# Reading the interface between a minibinder and a sucrose PTS component

The starting design is an 88-residue minibinder that sets two helices against the sucrose-specific IIC component of a PTS system from Erwiniaceae, possibly just one domain of that protein. Every complex here is modelled, and every binding outcome is a prediction drawn from those models, not a measurement.

Target sequence: MEHQRLATAVLAALGGADNLATLRYCASRVRIRLHDSAQLDRQLIEQQPSVRALLEVTVAPQLTELQLVMGPGQARPLYQALVELVGKK

Starting binder sequence: MSKLVRVYRQEARELEKHIARGGSQDYIEEEVDFLALFPDVLVRRYGPNAGPDLKSYARVIEDLMRKSPLSSSARAKLNAALAKARAQ

Backbone model:
């Protein structure tokens, strides 16, 4: 329940399901690439209490990845909730 | 000092605890990769004002490597990150 509410807010801040190019996770981070970075509402994501930080990481010469730092054990639940929301569109 | 100071300090402490209790090597490798990102992240976020964070980060990583048994691969990644932080 709490992860679904967080995922709803995060997805809206990312510009909705159609703006997500990739969605992945690792141990403590949810990793996201957007089609249109201008739709990102950074402040909305950073104000979520469960999100420790929003990082912009250059993963290739012209490719920036957003990384939501969630902490140990908290990336997968957010990832799964986001996948579920994207699947409902 | 930036809000990211709390992030890399907390992630380093959590990794140290995980190693101390004999935790998963996959988790260790992923968290080392994460910690190694911070020199580039700090420079991207703060530009010419990144210096104090880069110094703080370097101390955090040096302490982690001193206290924790890490693989040679993990040490190499963290040493490369230290070199980046110090080159700024």

On the binder's first helix, Glu11 and Glu14 pair with the target's Arg52. On its second, Tyr27, Glu30 and Glu31 meet the target loop at Ala27 and Ser28, while Phe34, Leu37, Arg44 and Arg45 lie along the target's strands. Every substitution is in the binder, and each mutant is built on and compared with the running best.

## E31D

The binder's Glu31 hydrogen-bonds to the target's Ser28. Is E31D likely to strengthen binding?

No, it probably weakens it. Asp31 only grazes the target's Ala27 and Ser28. It keeps the charge but is one carbon shorter, which seems to put the hydrogen bond out of reach.

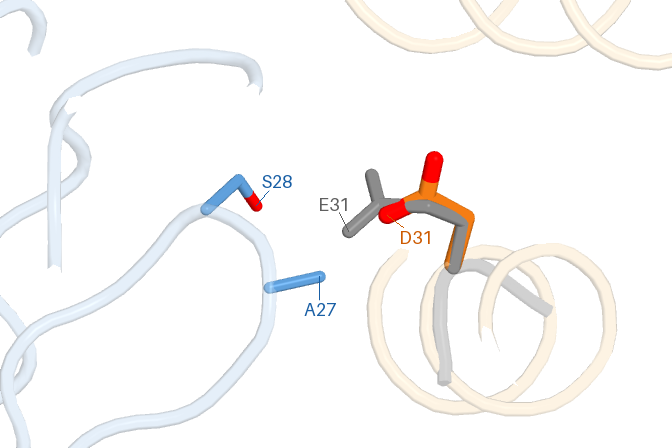
E31D beside the target's Ala27 and Ser28, with the old side chain gray, the new one orange and target residues blue. Dashes in these pictures mark polar contacts in a single prediction; a bond that most other predictions lack is treated as absent in the text.

## R44W

The binder's Arg44 forms a salt bridge with the target's Glu56 and a hydrogen bond with Thr58. Might R44W make this a weaker binder?

Yes, far weaker by prediction, and no reliable complex emerges. A bulky, rigid indole may be hard to accommodate beside these polar residues.

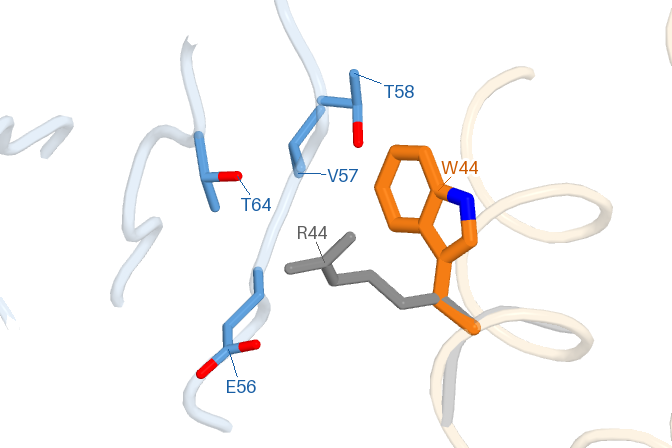
R44W overlaid on the earlier pose, near the target's Glu56, Val57 and Thr58.

## E14R

The binder's Glu14 pairs with the target's Arg52 and rests against Pro72. Is the E14R mutant a stronger binder?

No, it is predicted to be much weaker, and its placement is uncertain. Reversing the charge presumably turns attraction to Arg52 into repulsion.

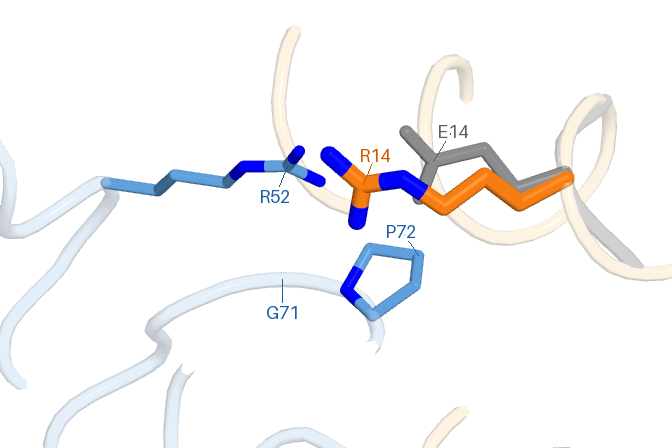
E14R overlaid on the earlier pose, near the target's Arg52 and Pro72.

## E11Q

The binder's Glu11 also forms a salt bridge with the target's Arg52. Is E11Q likely to strengthen binding?

Yes, likely, and this mutant becomes the running best. Gln11 hydrogen-bonds to both Ser28 and Arg52 of the target, and the binder's Glu30 shifts toward the target's Cys26 and Arg29. An amide keeps glutamate's length while both donating and accepting hydrogen bonds, which may suit this spot better.

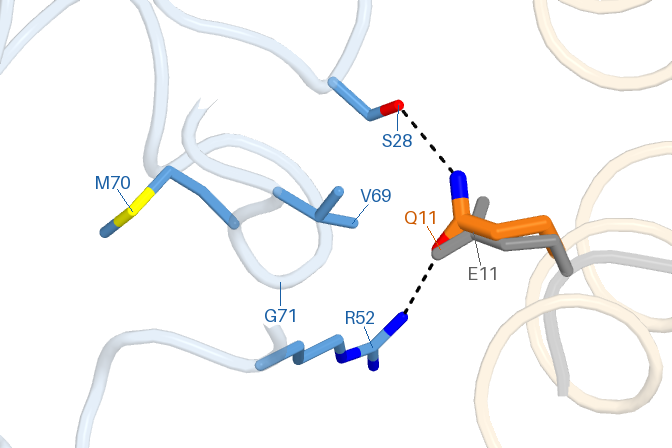
E11Q among the target's Ser28, Arg52 and Val69.

## L4V+Y27R+L37V

The binder's Leu4 skims the target's Ala53 and Leu55, its Tyr27 lies against Ala27, and its Leu37 against Val57. Could L4V+Y27R+L37V weaken binding?

Yes, greatly, the prediction says, leaving no dependable pose. Shortening the leucines and replacing a ring with a charge could all cost hydrophobic contact, but their effects cannot be separated.

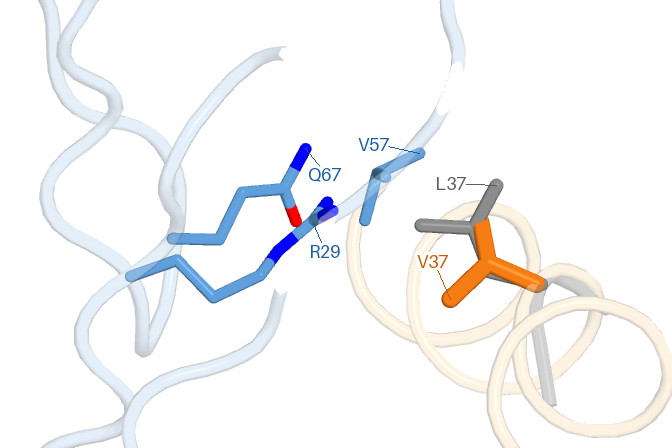
L37V overlaid on the earlier pose, near the target's Arg29, Val57 and Gln67.

## F34L

The binder's Phe34 nestles among the target's Arg29, Leu55 and Val69. Is the F34L mutant a stronger binder?

No, it is computed to be far weaker, with no settled position on the target. In this background, the smaller leucine may leave too much of the ring's space empty.

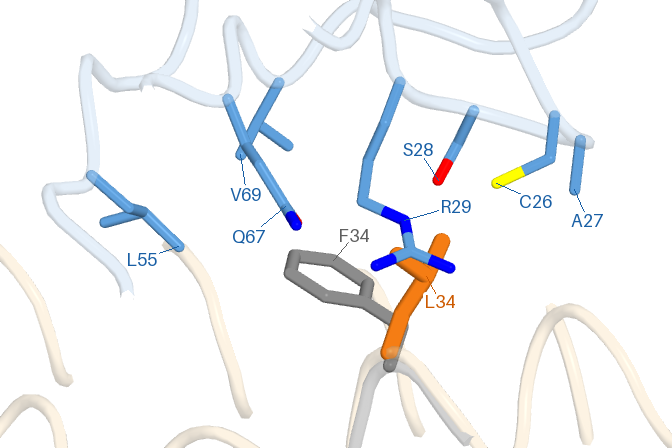
F34L overlaid on the earlier pose, among the target's Arg29, Leu55 and Val69.

## E14R+Y27F+R45I

The binder's Glu14 meets the target's Arg52 and Pro72, its Tyr27 touches Ala27, and its Arg45 hydrogen-bonds to the Leu54 backbone. Is E14R+Y27F+R45I likely to strengthen binding?

No, it probably weakens it severely, and the pose is unresolved. E14R did the same alone, so little can be learned about its companions.

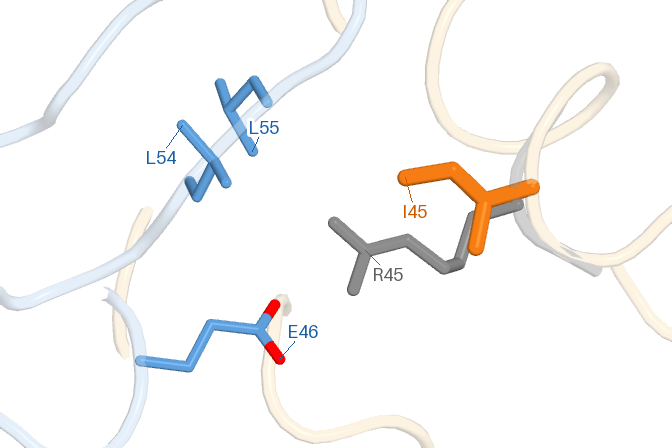
R45I overlaid on the earlier pose, near the target's Glu46, Leu54 and Leu55.

## F34W

The binder's Phe34 still sits against the target's Arg29, Leu55 and Val69. Would F34W make a weaker binder?

Yes, a much weaker one is expected, without a trustworthy complex. Tryptophan is aromatic too, but its double ring may be too large for the site.

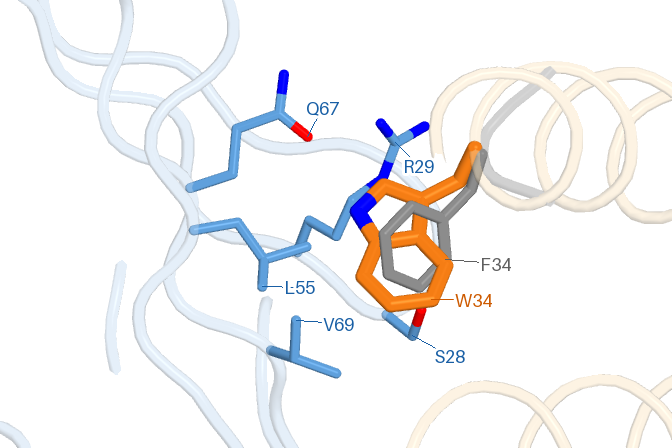
F34W overlaid on the earlier pose, among the target's Arg29, Leu55 and Val69.

## E14D

The binder's Glu14 bridges to the target's Arg52 and leans on Pro72. Is the E14D mutant a stronger binder?

Yes, it is predicted to be stronger and becomes the running best, carrying Gln11 with it. Asp14 keeps both interactions. The binder's Val7 now meets the target's Ala53, although its Arg45 releases the Leu54 backbone. A shorter acid may let the first helix settle closer.

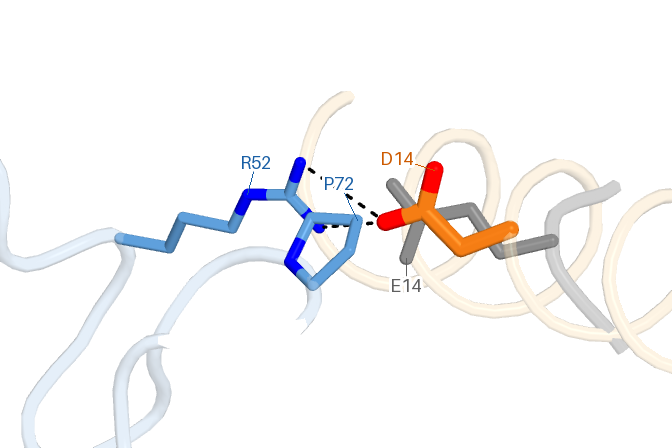
E14D beside the target's Arg52 and Pro72.

## F34L again

With Asp14 in place, the binder's Phe34 still touches the target's Arg29, Leu55 and Val69. Is F34L likely to strengthen binding now?

No, it probably weakens it. Leu34 contacts the target's Cys26 and Arg29 but leaves Leu55 and Val69, and the binder's Gln11 trades Arg52 for Arg29. Leucine seems unable to span the whole patch.

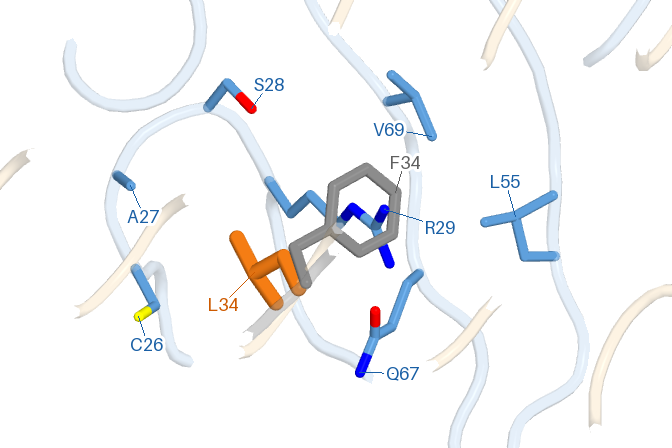
F34L among the target's Cys26, Arg29, Leu55 and Val69.

## Q11D

The binder's Gln11 hydrogen-bonds to the target's Ser28 and Arg52 and touches Val69. Might Q11D weaken binding?

Yes, sharply, according to the model. Asp11 merely brushes Ser28, while the binder's Val7 and Phe38 lose the target's Ala53 and Leu55, respectively. Aspartate is probably too short, and it restores a charge that was already less favored here.

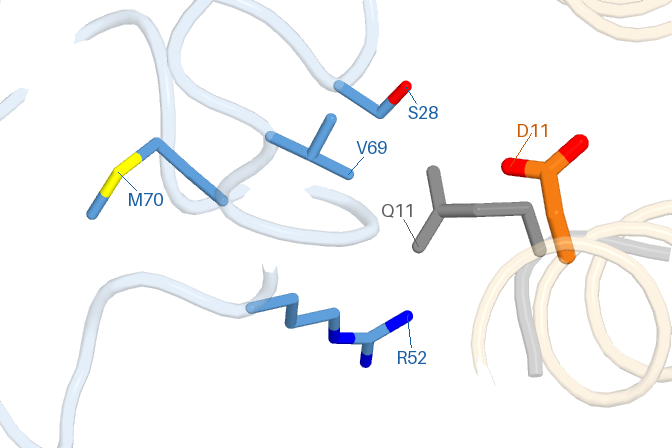
Q11D near the target's Ser28, Arg52 and Val69.

## F34M

The binder's Phe34 covers the target's Arg29, Leu55 and Val69. Is the F34M mutant a stronger binder?

No, it is predicted to be far weaker and finds no convincing pose. Methionine is hydrophobic, but its flexible chain may be a poor stand-in for a flat ring.

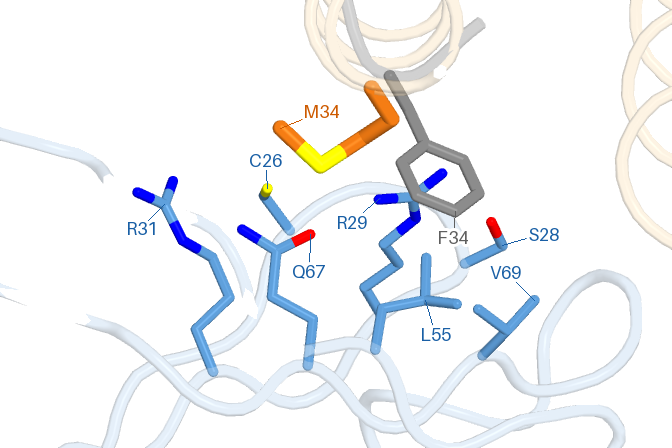
F34M near the target's Arg29, Leu55 and Val69.

## E30D+F38Y+R44E

The binder's Glu30 contacts the target's Cys26, Ala27 and Arg29, its Phe38 lies on Leu55, and its Arg44 engages Glu56 and Thr58. Is E30D+F38Y+R44E likely to strengthen binding?

Yes, likely, and all three substitutions join the running best. Asp30 keeps only Cys26, Tyr38 stays on Leu55, and Glu44 hardly reaches Thr58. Elsewhere, the binder's Leu4 gains the target's Leu55 and its Val7 gains Arg52 and Val69, while Gln11 loses its hydrogen bonds. Closer packing of the first helix may outweigh the lost polar contacts, but no single substitution can take the credit.

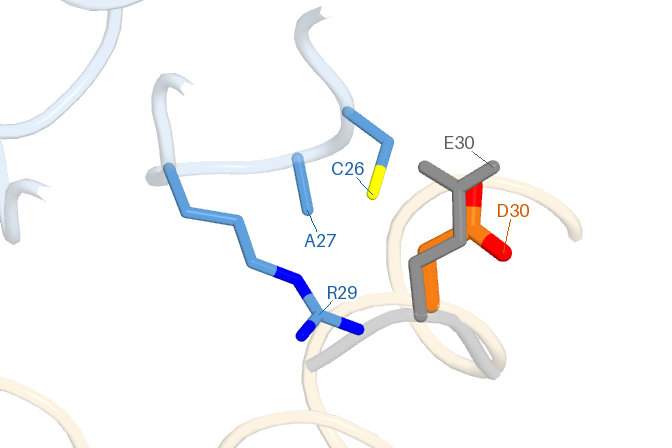
E30D beside the target's Cys26, Ala27 and Arg29.

## Q11F+E31H+F34D

The binder's Gln11 now lightly touches the target's Ser28, Arg52 and Val69. Its Glu31 holds Ala27 and Ser28, and its Phe34 covers Arg29, Leu55 and Val69. Could Q11F+E31H+F34D make a weaker binder?

Yes, far weaker by prediction, with no credible arrangement. Placing a charge against Leu55 and Val69 is a plausible cause, though either other substitution could contribute.

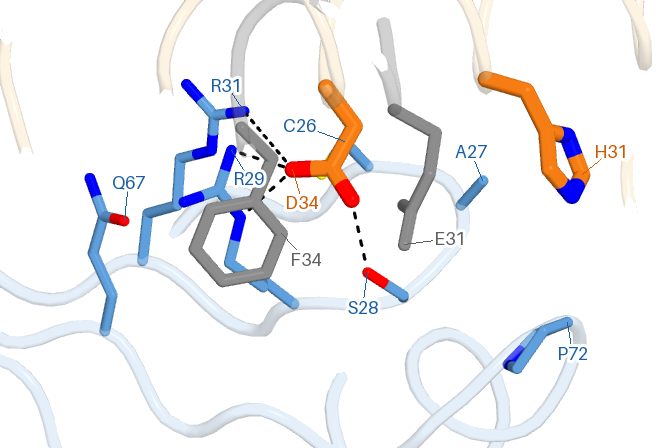
F34D and E31H near the target's Ala27, Ser28 and Arg29.

## F34L once more

In the current background, the binder's Phe34 keeps its contacts with the target's Arg29, Leu55 and Val69. Is the F34L mutant a stronger binder here?

No, it is expected to bind about as well, and the running best keeps Phe34. Leu34 touches Arg29 and Val69. The binder's Asp30 gains the target's Ala27 and Arg29, while Leu4 and Val7 each give up some packing. These shifts may roughly cancel, and the cost of leucine appears to depend on its surroundings.

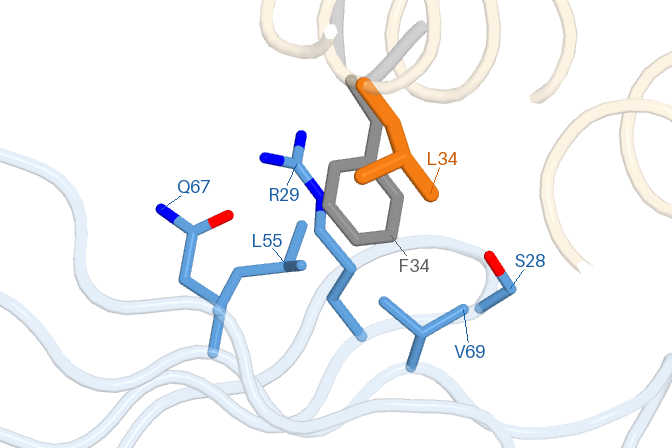
F34L among the target's Arg29, Leu55 and Val69.

## V7E

The binder's Val7 fits against the target's Arg52, Ala53 and Val69. Is V7E likely to strengthen binding?

No, it probably weakens it greatly, and no firm pose results. Although Arg52 is close, a carboxylate is likely costly to bury beside Ala53 and Val69.

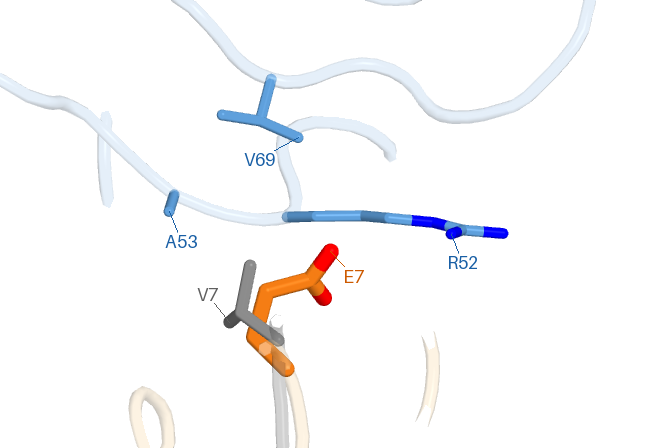
V7E near the target's Arg52, Ala53 and Val69.

## E31K+F34Y+V41I

The binder's Glu31 grips the target's Ala27 and Ser28, its Phe34 covers Arg29, Leu55 and Val69, and its Val41 skims Leu55 and Val57. Would E31K+F34Y+V41I weaken binding?

Yes, by a wide predicted margin, and the binder moves to a different pose. Lys31 bonds to the target's Leu85 backbone, Tyr34 meets Gln4 and Leu85, and Ile41 meets Thr8, Ala9 and Leu44. The original fit is apparently disrupted, though which substitution does it is unclear.

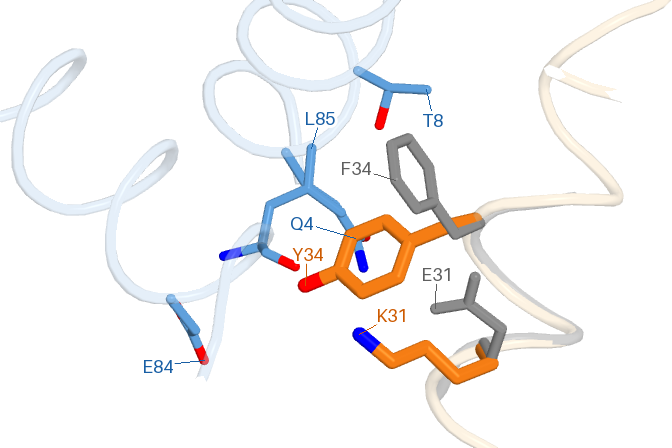
F34Y and E31K near the target's Gln4 and Leu85, with the old binder overlaid on the new pose.

## Q11A

The binder's Gln11 makes only glancing contact with the target's Ser28, Arg52 and Val69. Is the Q11A mutant a stronger binder?

No, it is predicted to be much weaker. Ala11 has no lasting contact. The binder's Tyr27 and Asp30 gain contacts with target loops, but its Leu4, Val7 and Glu31 lose packing. Glutamine's own faint contacts do not explain so large a drop, so it may help position its neighbors.

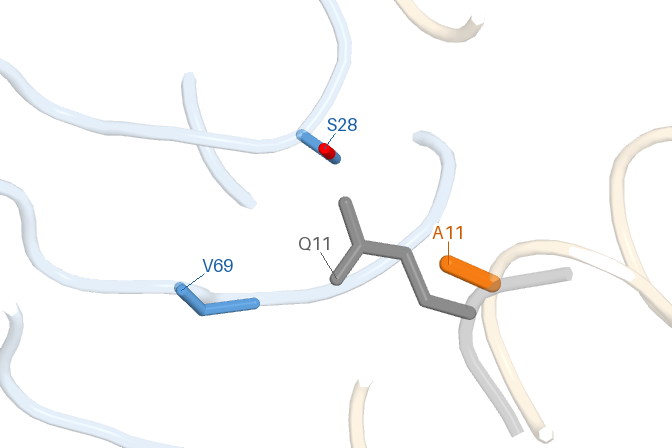
Q11A near the target's Ser28 and Val69.

## What this target wants

The overall best design carries E11Q+E14D+E30D+F38Y+R44E. It is predicted to bind far better than the start, through a confidently modelled interface.

Final binder sequence: MSKLVRVYRQQARDLEKHIARGGSQDYIEDEVDFLALYPDVLVERYGPNAGPDLKSYARVIEDLMRKSPLSSSARAKLNAALAKARAQ

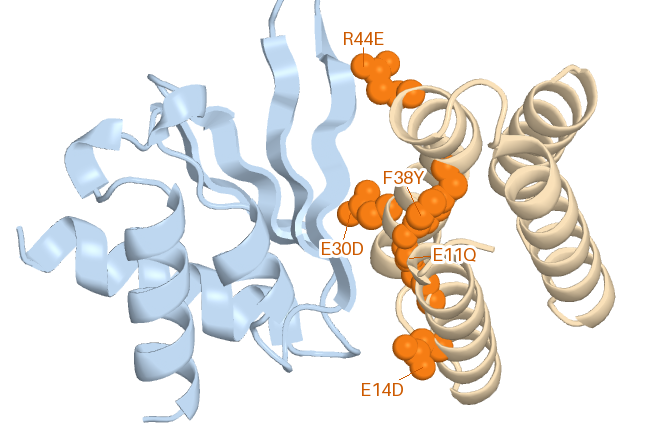
The final complex, with the target pale blue, the binder pale orange and side chains that differ from the start as orange spheres.

The predictions favor hydrophobic cover for the target's strands. The binder's Phe34 lies over Arg29, Leu55 and Val69, and its small, nonpolar Val7 over Arg52, Ala53 and Val69. Its Leu4 and Tyr38 add contact with Leu55, and Leu37 with Val57, although none of those three was varied alone.

Among the binder's polar positions, the models favor a short acid at 14 for the target's Arg52, the longer glutamate at 31 for Ser28, and glutamine at 11. The binder's Tyr27 and Asp30 rest on the target's Ala27 and Cys26, and its Arg45 again bonds to the Leu54 backbone. The salt bridge from position 44 appears dispensable.

The predictions argue against arginine at binder position 14, glutamate at 7, short side chains at 11, aspartate at 31 and tryptophan at 44. At 34, they disfavor tryptophan and methionine, and leucine at best matches phenylalanine.